Researcher: The nanobody covers a mostly helical, lysine-rich surface on the bacterial cell filamentation protein Fic.

The target sequence is: MYEAVNRSLDIYLEALAGKEQEKVLQKKPVLKIGELAKLVAETVPTIRHWTKAGLLSVANYSPGGYQLYSQDQVVVIKKIRKLQQQDRLTIAEIKKALEKDSQL

The starting nanobody is: QVQLQESGGGLVQPGGSLRLSCAASGSIYEILEMGWYRQTPGNQRELVATINFVGSTNYADSLKGRFTISRENAENTVYLQMNSLKPEDTAIYYCKYEALDENLDLYDYWGQGTQVTVSS

Structure prediction before any mutation:
């Protein structure tokens, strides 16, 4: 009983810590690639791939040379996943769709 | 706080037409998809039609050709044109938006529903 309660409390506190970190990342004006990946539940290789393909944009670089992304790239990532869920689009087709969306 | 309001429902005879509209108010940052669902008593809500942020549409198979979904980007408004209405189309019609809030979290927003009744 006592040990089971302590174990459940530890799991609960770990979940709260995850939510707190998410709140911190949502407020940062720029994010490193790993922070962005965590915030949007994507892998770093996926974000790197999309950046190389021109779907995502780097806002600037840290003093150490790491790519920094602005919060608007969260929106772009959500849009990429929405398009992939509904259609089997090539990267070129996704890029064209995003460009058309941004013209508005 | 986002609120959706449907309009355009009502009573119509078989073979008639109605145009539903749904407008959003409140803090919506980006809309990824808008849609219409319908429900009869004792049944689950069923898909009628969706339209995403690039204009791609999806329809329930049985309704394709009679119903047309469209959107007005400037007003964040979605429409459902319903033609050749049949008694089996009688239901409460709900609009749904899938959108980001100001924190960029994705949510489903539902309207309160509008009654469509098709009877002679």

How do they meet?

Modeller: All the structures and binding changes here come from computation, with no measurement behind them. Numbering runs sequentially along each chain, without an antibody scheme. The binder's CDR1 lies against the target's V75, K78, K79 and K82. CDR2 covers a patch that includes L83, Q86, A97 and D101, while CDR3 reaches from K82 to V74 and Q26. Each mutant is built on the running best and compared with it.

Researcher: What does V54L do in CDR2?

Modeller: Predicted binding is essentially unchanged. The binder's valine rests on the target's A97, and the longer leucine also reaches L83 and D101. That extra contact brings no clear benefit, so the starting design remains the running best.

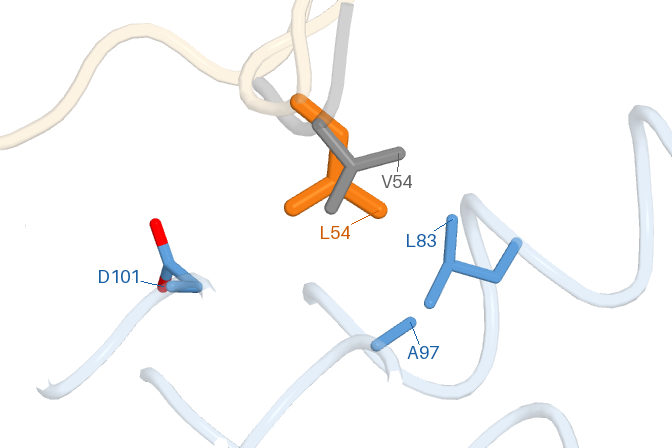
V54L is shown beside the target's L83, A97 and D101, with the old side chain gray, the new one orange and target residues blue. These views use one predicted model apiece and draw its polar contacts as dashes; only those that persist from model to model count as bonds in the text.

Researcher: And E33I, in CDR1?

Modeller: Predicted affinity rises, and this mutant becomes the running best. The glutamate forms a salt bridge with the target's K82 and a hydrogen bond to Q86. Isoleucine gives up both and lies against the same residues. Lysine and glutamine have hydrocarbon stretches beneath their polar tips, which may suit a nonpolar neighbour. Other contacts shift too: the binder's V54 gains a backbone hydrogen bond to the target's K100, and its E30 moves off V75 toward K79 and D101.

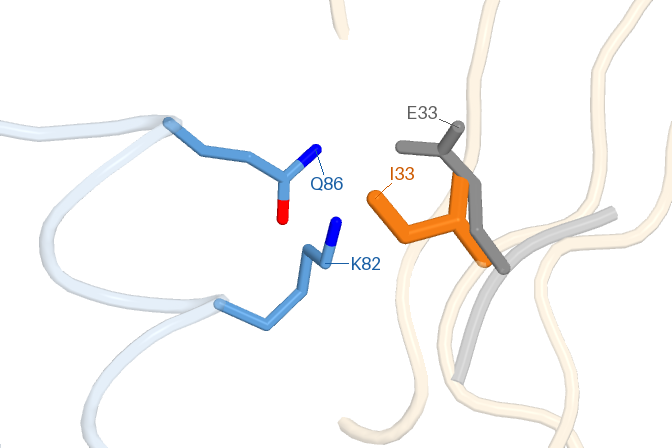
E33I is shown with the target's K82 and Q86.

Researcher: How does N52T fare in CDR2?

Modeller: It is a poorer predicted binder. The asparagine hydrogen-bonds to the target's Q86, whereas threonine only grazes L83 and D87. The binder's S56 picks up a hydrogen bond to D87, but its V54 loses hold of K100 and D101. Threonine is probably too short to stand in for the amide.

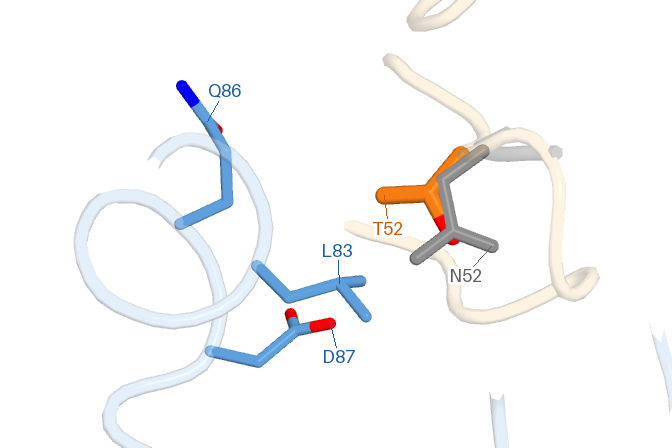
N52T is shown with the target's L83, Q86 and D87.

Researcher: What happens with D105P in CDR3?

Modeller: Predicted binding is far weaker. The aspartate hydrogen-bonds to the target's Q26, though it sits near the like-charged E22. Proline removes that possible repulsion but makes no lasting contact. The binder's L104 also leaves the target's V75, and CDR2 trades its contacts with K100 and D101 for hydrogen bonds to D87. The lost Q26 bond and proline's constraint on the backbone could both contribute.

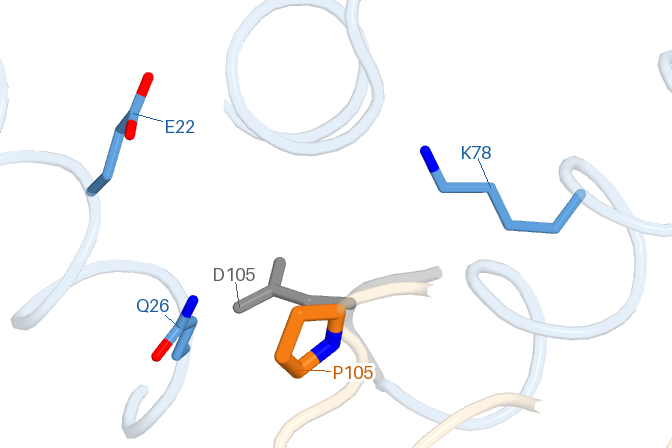
D105P is shown with the target's E22, Q26 and K78.

Researcher: What about I33T in CDR1?

Modeller: Predicted affinity falls sharply. Isoleucine lies against the target's K82 and Q86, but with threonine the complex has no reliable arrangement, so I can't describe new contacts. Threonine plausibly offers neither isoleucine's nonpolar surface nor the original glutamate's reach and charge.

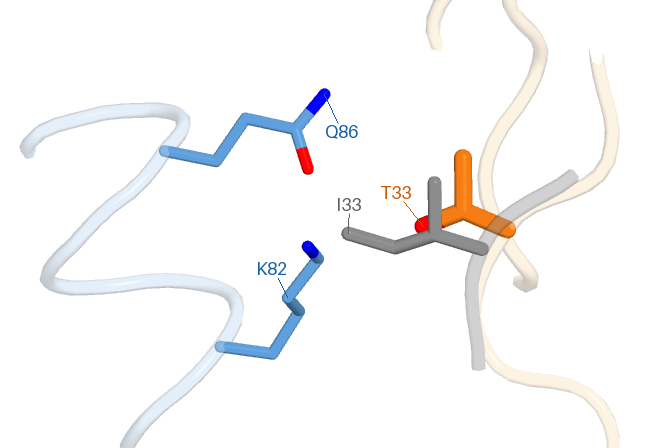
I33T is shown with the target's K82 and Q86.

Researcher: And E30Y, in the same loop?

Modeller: That mutant is far inferior by the score. The glutamate forms a salt bridge with the target's K79, despite the acidic D101 nearby. With tyrosine, the binder's placement becomes uncertain. A bulky neutral ring cannot reproduce the charge pairing, which may be the main loss.

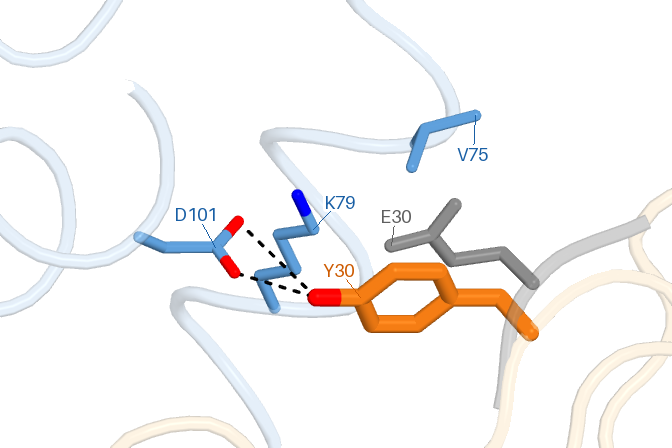
E30Y is shown with the target's V75, K79 and D101.

Researcher: What does F53N do in CDR2?

Modeller: It makes a much poorer predicted binder. The phenylalanine sits against the target's K79, L83 and D101, and the asparagine mutant yields no trustworthy binding geometry. I infer that a small polar amide cannot replace a ring covering the leucine and the lysine's hydrocarbon stem.

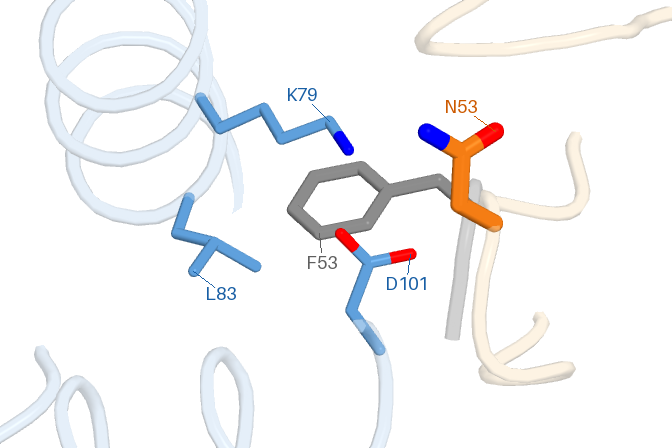
F53N is shown with the target's K79, L83 and D101, with the mutant laid onto the earlier design's pose.

Researcher: How about Y107V in CDR3?

Modeller: Predicted binding is weaker. Neither tyrosine nor valine keeps a steady contact with the target, so direct contacts don't explain it. The binder's L32 does lose touch with the target's K78, which could mean the tyrosine helps support the loops.

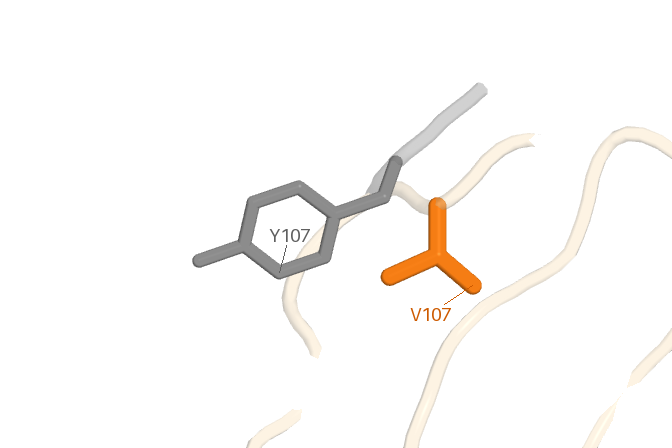
Y107V is shown with no target residue close enough to be drawn.

Researcher: What comes of L32M in CDR1?

Modeller: Predicted affinity falls. Leucine and methionine both lie against the target's K78, K79 and K82, while the binder's E30 fits less closely against K79 in the mutant. With the same partners at position 32, the cause is unclear, though leucine's shape may fit the lysine stems better.

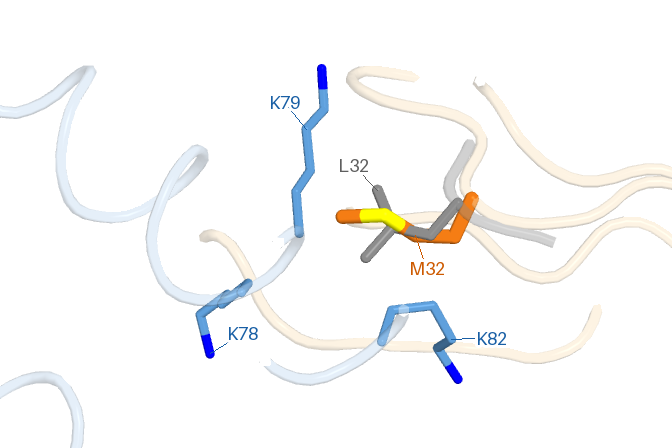
L32M is shown with the target's K78, K79 and K82.

Researcher: What does V54L do now that the binder carries I33?

Modeller: Here it is inferior by the score. In this background, valine touches the target's A97 and D101, and its backbone hydrogen-bonds to K100. Leucine adds L83 but lacks the K100 bond, and the binder's N52 loses its bond to Q86. The starting design has no K100 bond to lose, which may be why the same substitution is neutral there.

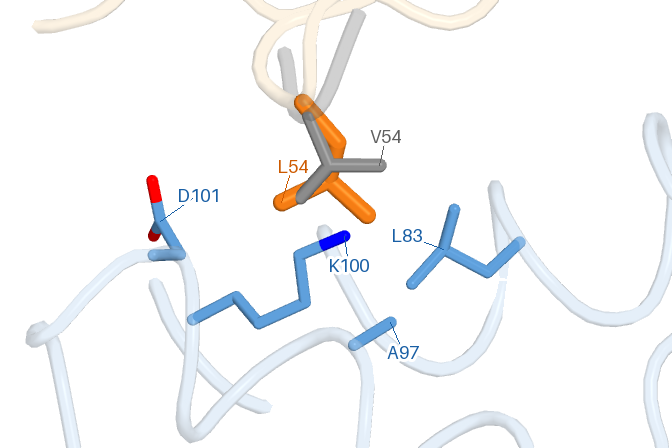
V54L is shown with the target's L83, A97, K100 and D101.

Researcher: And V54W?

Modeller: Predicted binding is much weaker. Valine's fit against the target's A97, K100 and D101 gives way to a complex that cannot be placed with confidence. Leucine already brings no gain here, and tryptophan is probably too large for the space.

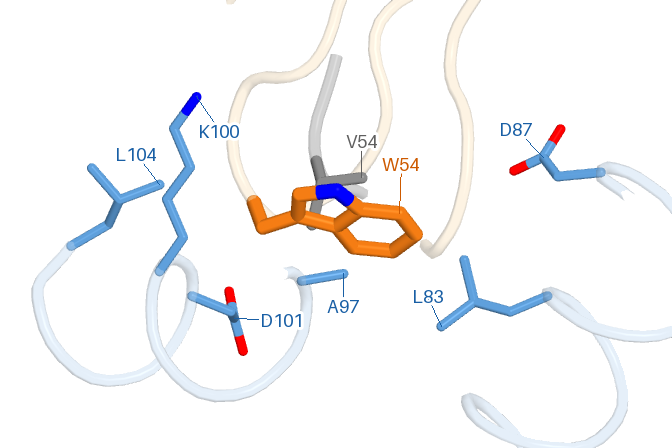
V54W is shown with the target's L83, D87, A97, K100, D101 and L104.

Researcher: How does L100Q fare in CDR3?

Modeller: Predicted affinity falls steeply. The binder's leucine nestles against the target's V75 and K78, while the glutamine mutant has no dependable docking position. A polar amide is likely a poor match for a valine and a lysine's nonpolar stem.

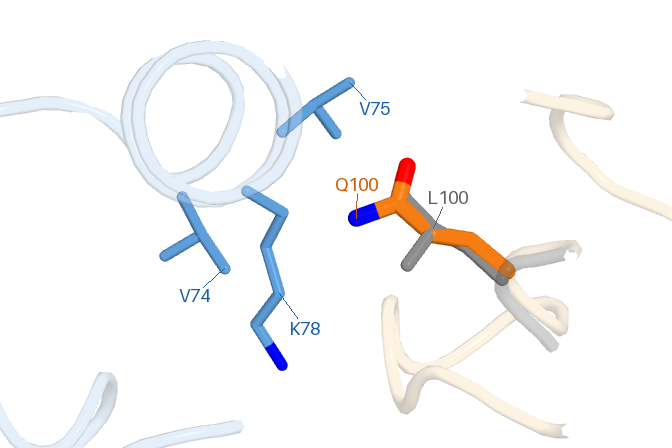
L100Q is shown with the target's V74, V75 and K78, with the mutant laid onto the earlier design's pose.

Researcher: What about L106K, also in CDR3?

Modeller: It is a far poorer predicted binder. The leucine only brushes the target's K78 and K82, and the lysine mutant's binding mode is unresolved. With so little contact to lose, the likelier problem is a positive charge placed beside those lysines.

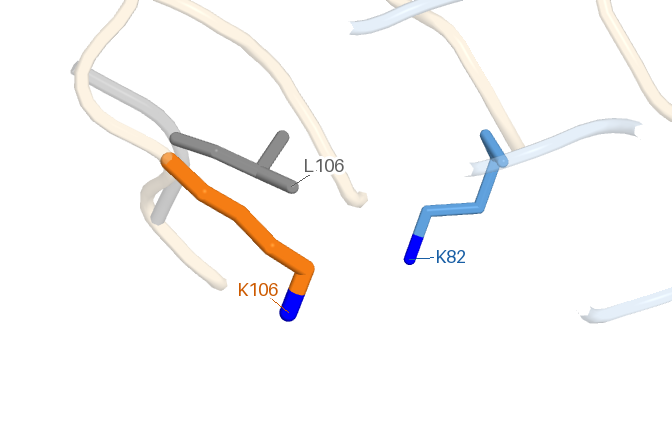
L106K is shown with the target's K82, with the mutant laid onto the earlier design's pose.

Researcher: What happens with L32I in CDR1?

Modeller: Predicted binding is far weaker. Leucine rests on the target's K78, K79 and K82, but its isomer gives no convincing complex. Isoleucine branches nearer the backbone, which may disturb the fit or the loop. Taken with methionine, this suggests that being hydrophobic is not enough here.

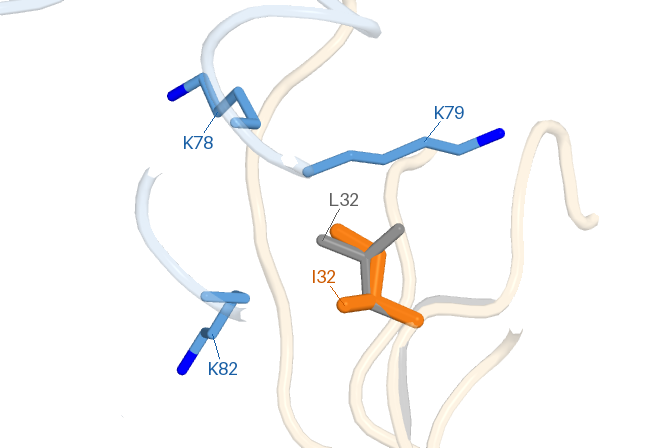
L32I is shown with the target's K78, K79 and K82.

Researcher: And M34S, in that loop too?

Modeller: It is superior by the score and becomes the running best, carrying I33 and S34. Neither methionine nor serine has a steady target contact, and the binder's E30 loses its close fit against the target's K79 while keeping the salt bridge. The contacts don't account for the gain. Position 34 usually faces into a nanobody's fold, so the effect may be indirect.

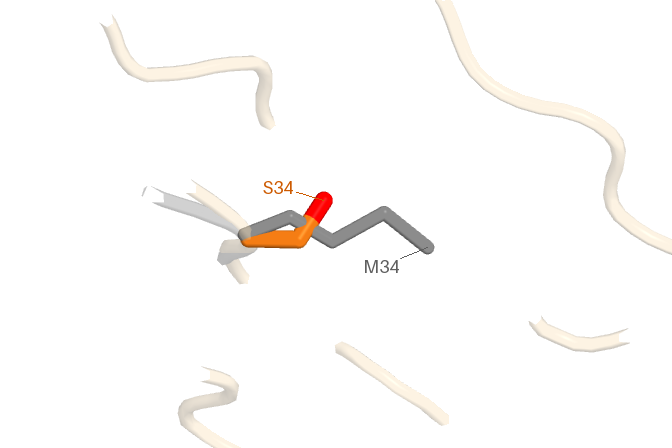
M34S is shown with no target residue close enough to be drawn.

Researcher: What does E30S do in CDR1?

Modeller: Predicted affinity falls a long way. Serine barely reaches the target's K79, where glutamate forms a salt bridge. It also removes the like-charge pairing with D101, apparently without enough compensation. Since both a small and a large neutral residue do badly, the negative charge probably matters.

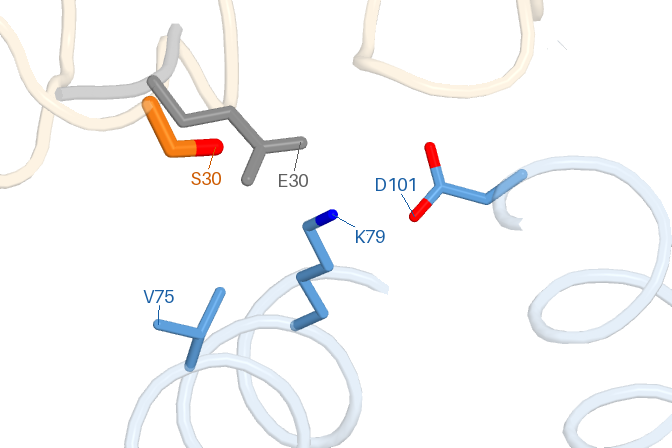
E30S is shown with the target's V75, K79 and D101.

Researcher: How about N52D in CDR2?

Modeller: By the score, it is far inferior. Asparagine's hydrogen bond to the target's Q86 disappears, and aspartate only skims L83. The two are similar in size, but aspartate lacks the amide's hydrogen-bond donor and brings a negative charge near the target's D87. As with threonine, losing the Q86 bond is a plausible cause.

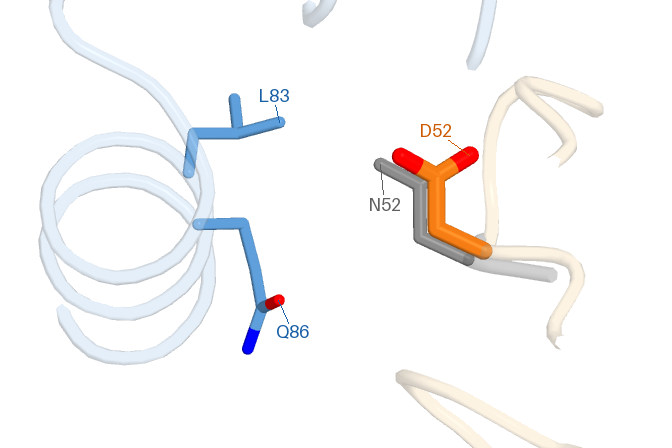
N52D is shown with the target's L83 and Q86.

Researcher: And L106E in CDR3?

Modeller: Predicted binding is stronger, making this the running best. Leucine's glancing contact with the target's K78 and K82 becomes a salt bridge to K82. The binder's N103 gains a backbone hydrogen bond to Q26 and its E30 settles against K79 again, although its L32 and L104 lose contacts with K78. The opposite results for lysine and glutamate suggest that this position responds to the target's positive charge.

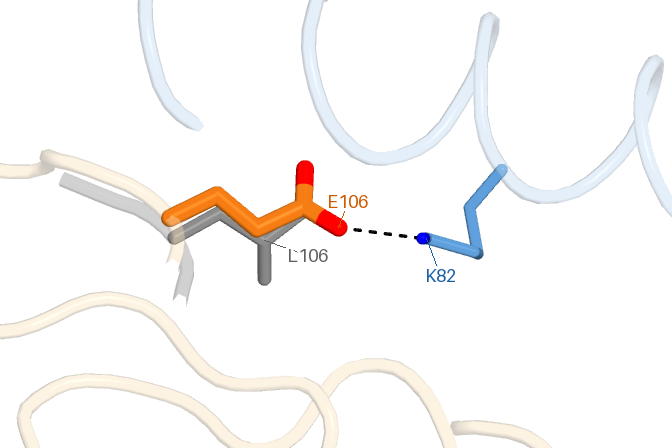
L106E is shown with the target's K82.

Researcher: Which design is best overall?

Modeller: The one combining E33I, M34S and L106E. It is a far better predicted binder than the starting design, and its interface is modelled with confidence.

Its sequence is: QVQLQESGGGLVQPGGSLRLSCAASGSIYEILISGWYRQTPGNQRELVATINFVGSTNYADSLKGRFTISRENAENTVYLQMNSLKPEDTAIYYCKYEALDENLDEYDYWGQGTQVTVSS

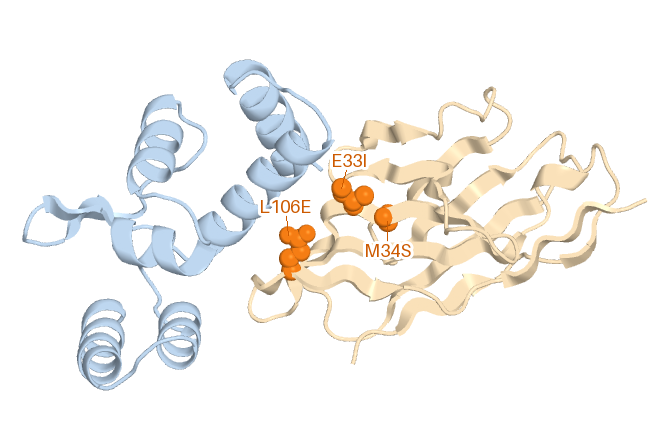
The whole final complex is shown with the target pale blue, the binder pale orange and the side chains that differ from the start as orange spheres.

Researcher: So what does this target want from a binder?

Modeller: The predictions favor acids at the tips of its lysines and well-fitted nonpolar groups along their stems. The binder's E30 pairs with the target's K79, and its E98 and E106 pair with K82. Leucine at 32, isoleucine at 33 and phenylalanine at 53 cover the stretch from K79 to Q86, while leucine at 100 covers V75 and K78. The binder's Y29 and L104 add contact around V75, though neither is varied here.

At the edges, the predictions favor asparagine at 52 for the target's Q86, a compact valine at 54 beside A97, K100 and D101, and aspartate over proline at 105 for Q26. Serine at 34 and tyrosine at 107 are preferred without steady target contact.

They disfavor a positive charge at 106, neutral replacements at 30, and threonine or a negative charge at 52. They also weigh against threonine at 33, polar amides at 53 or 100, extra bulk at 54, and even conservative substitutions of the leucine at 32.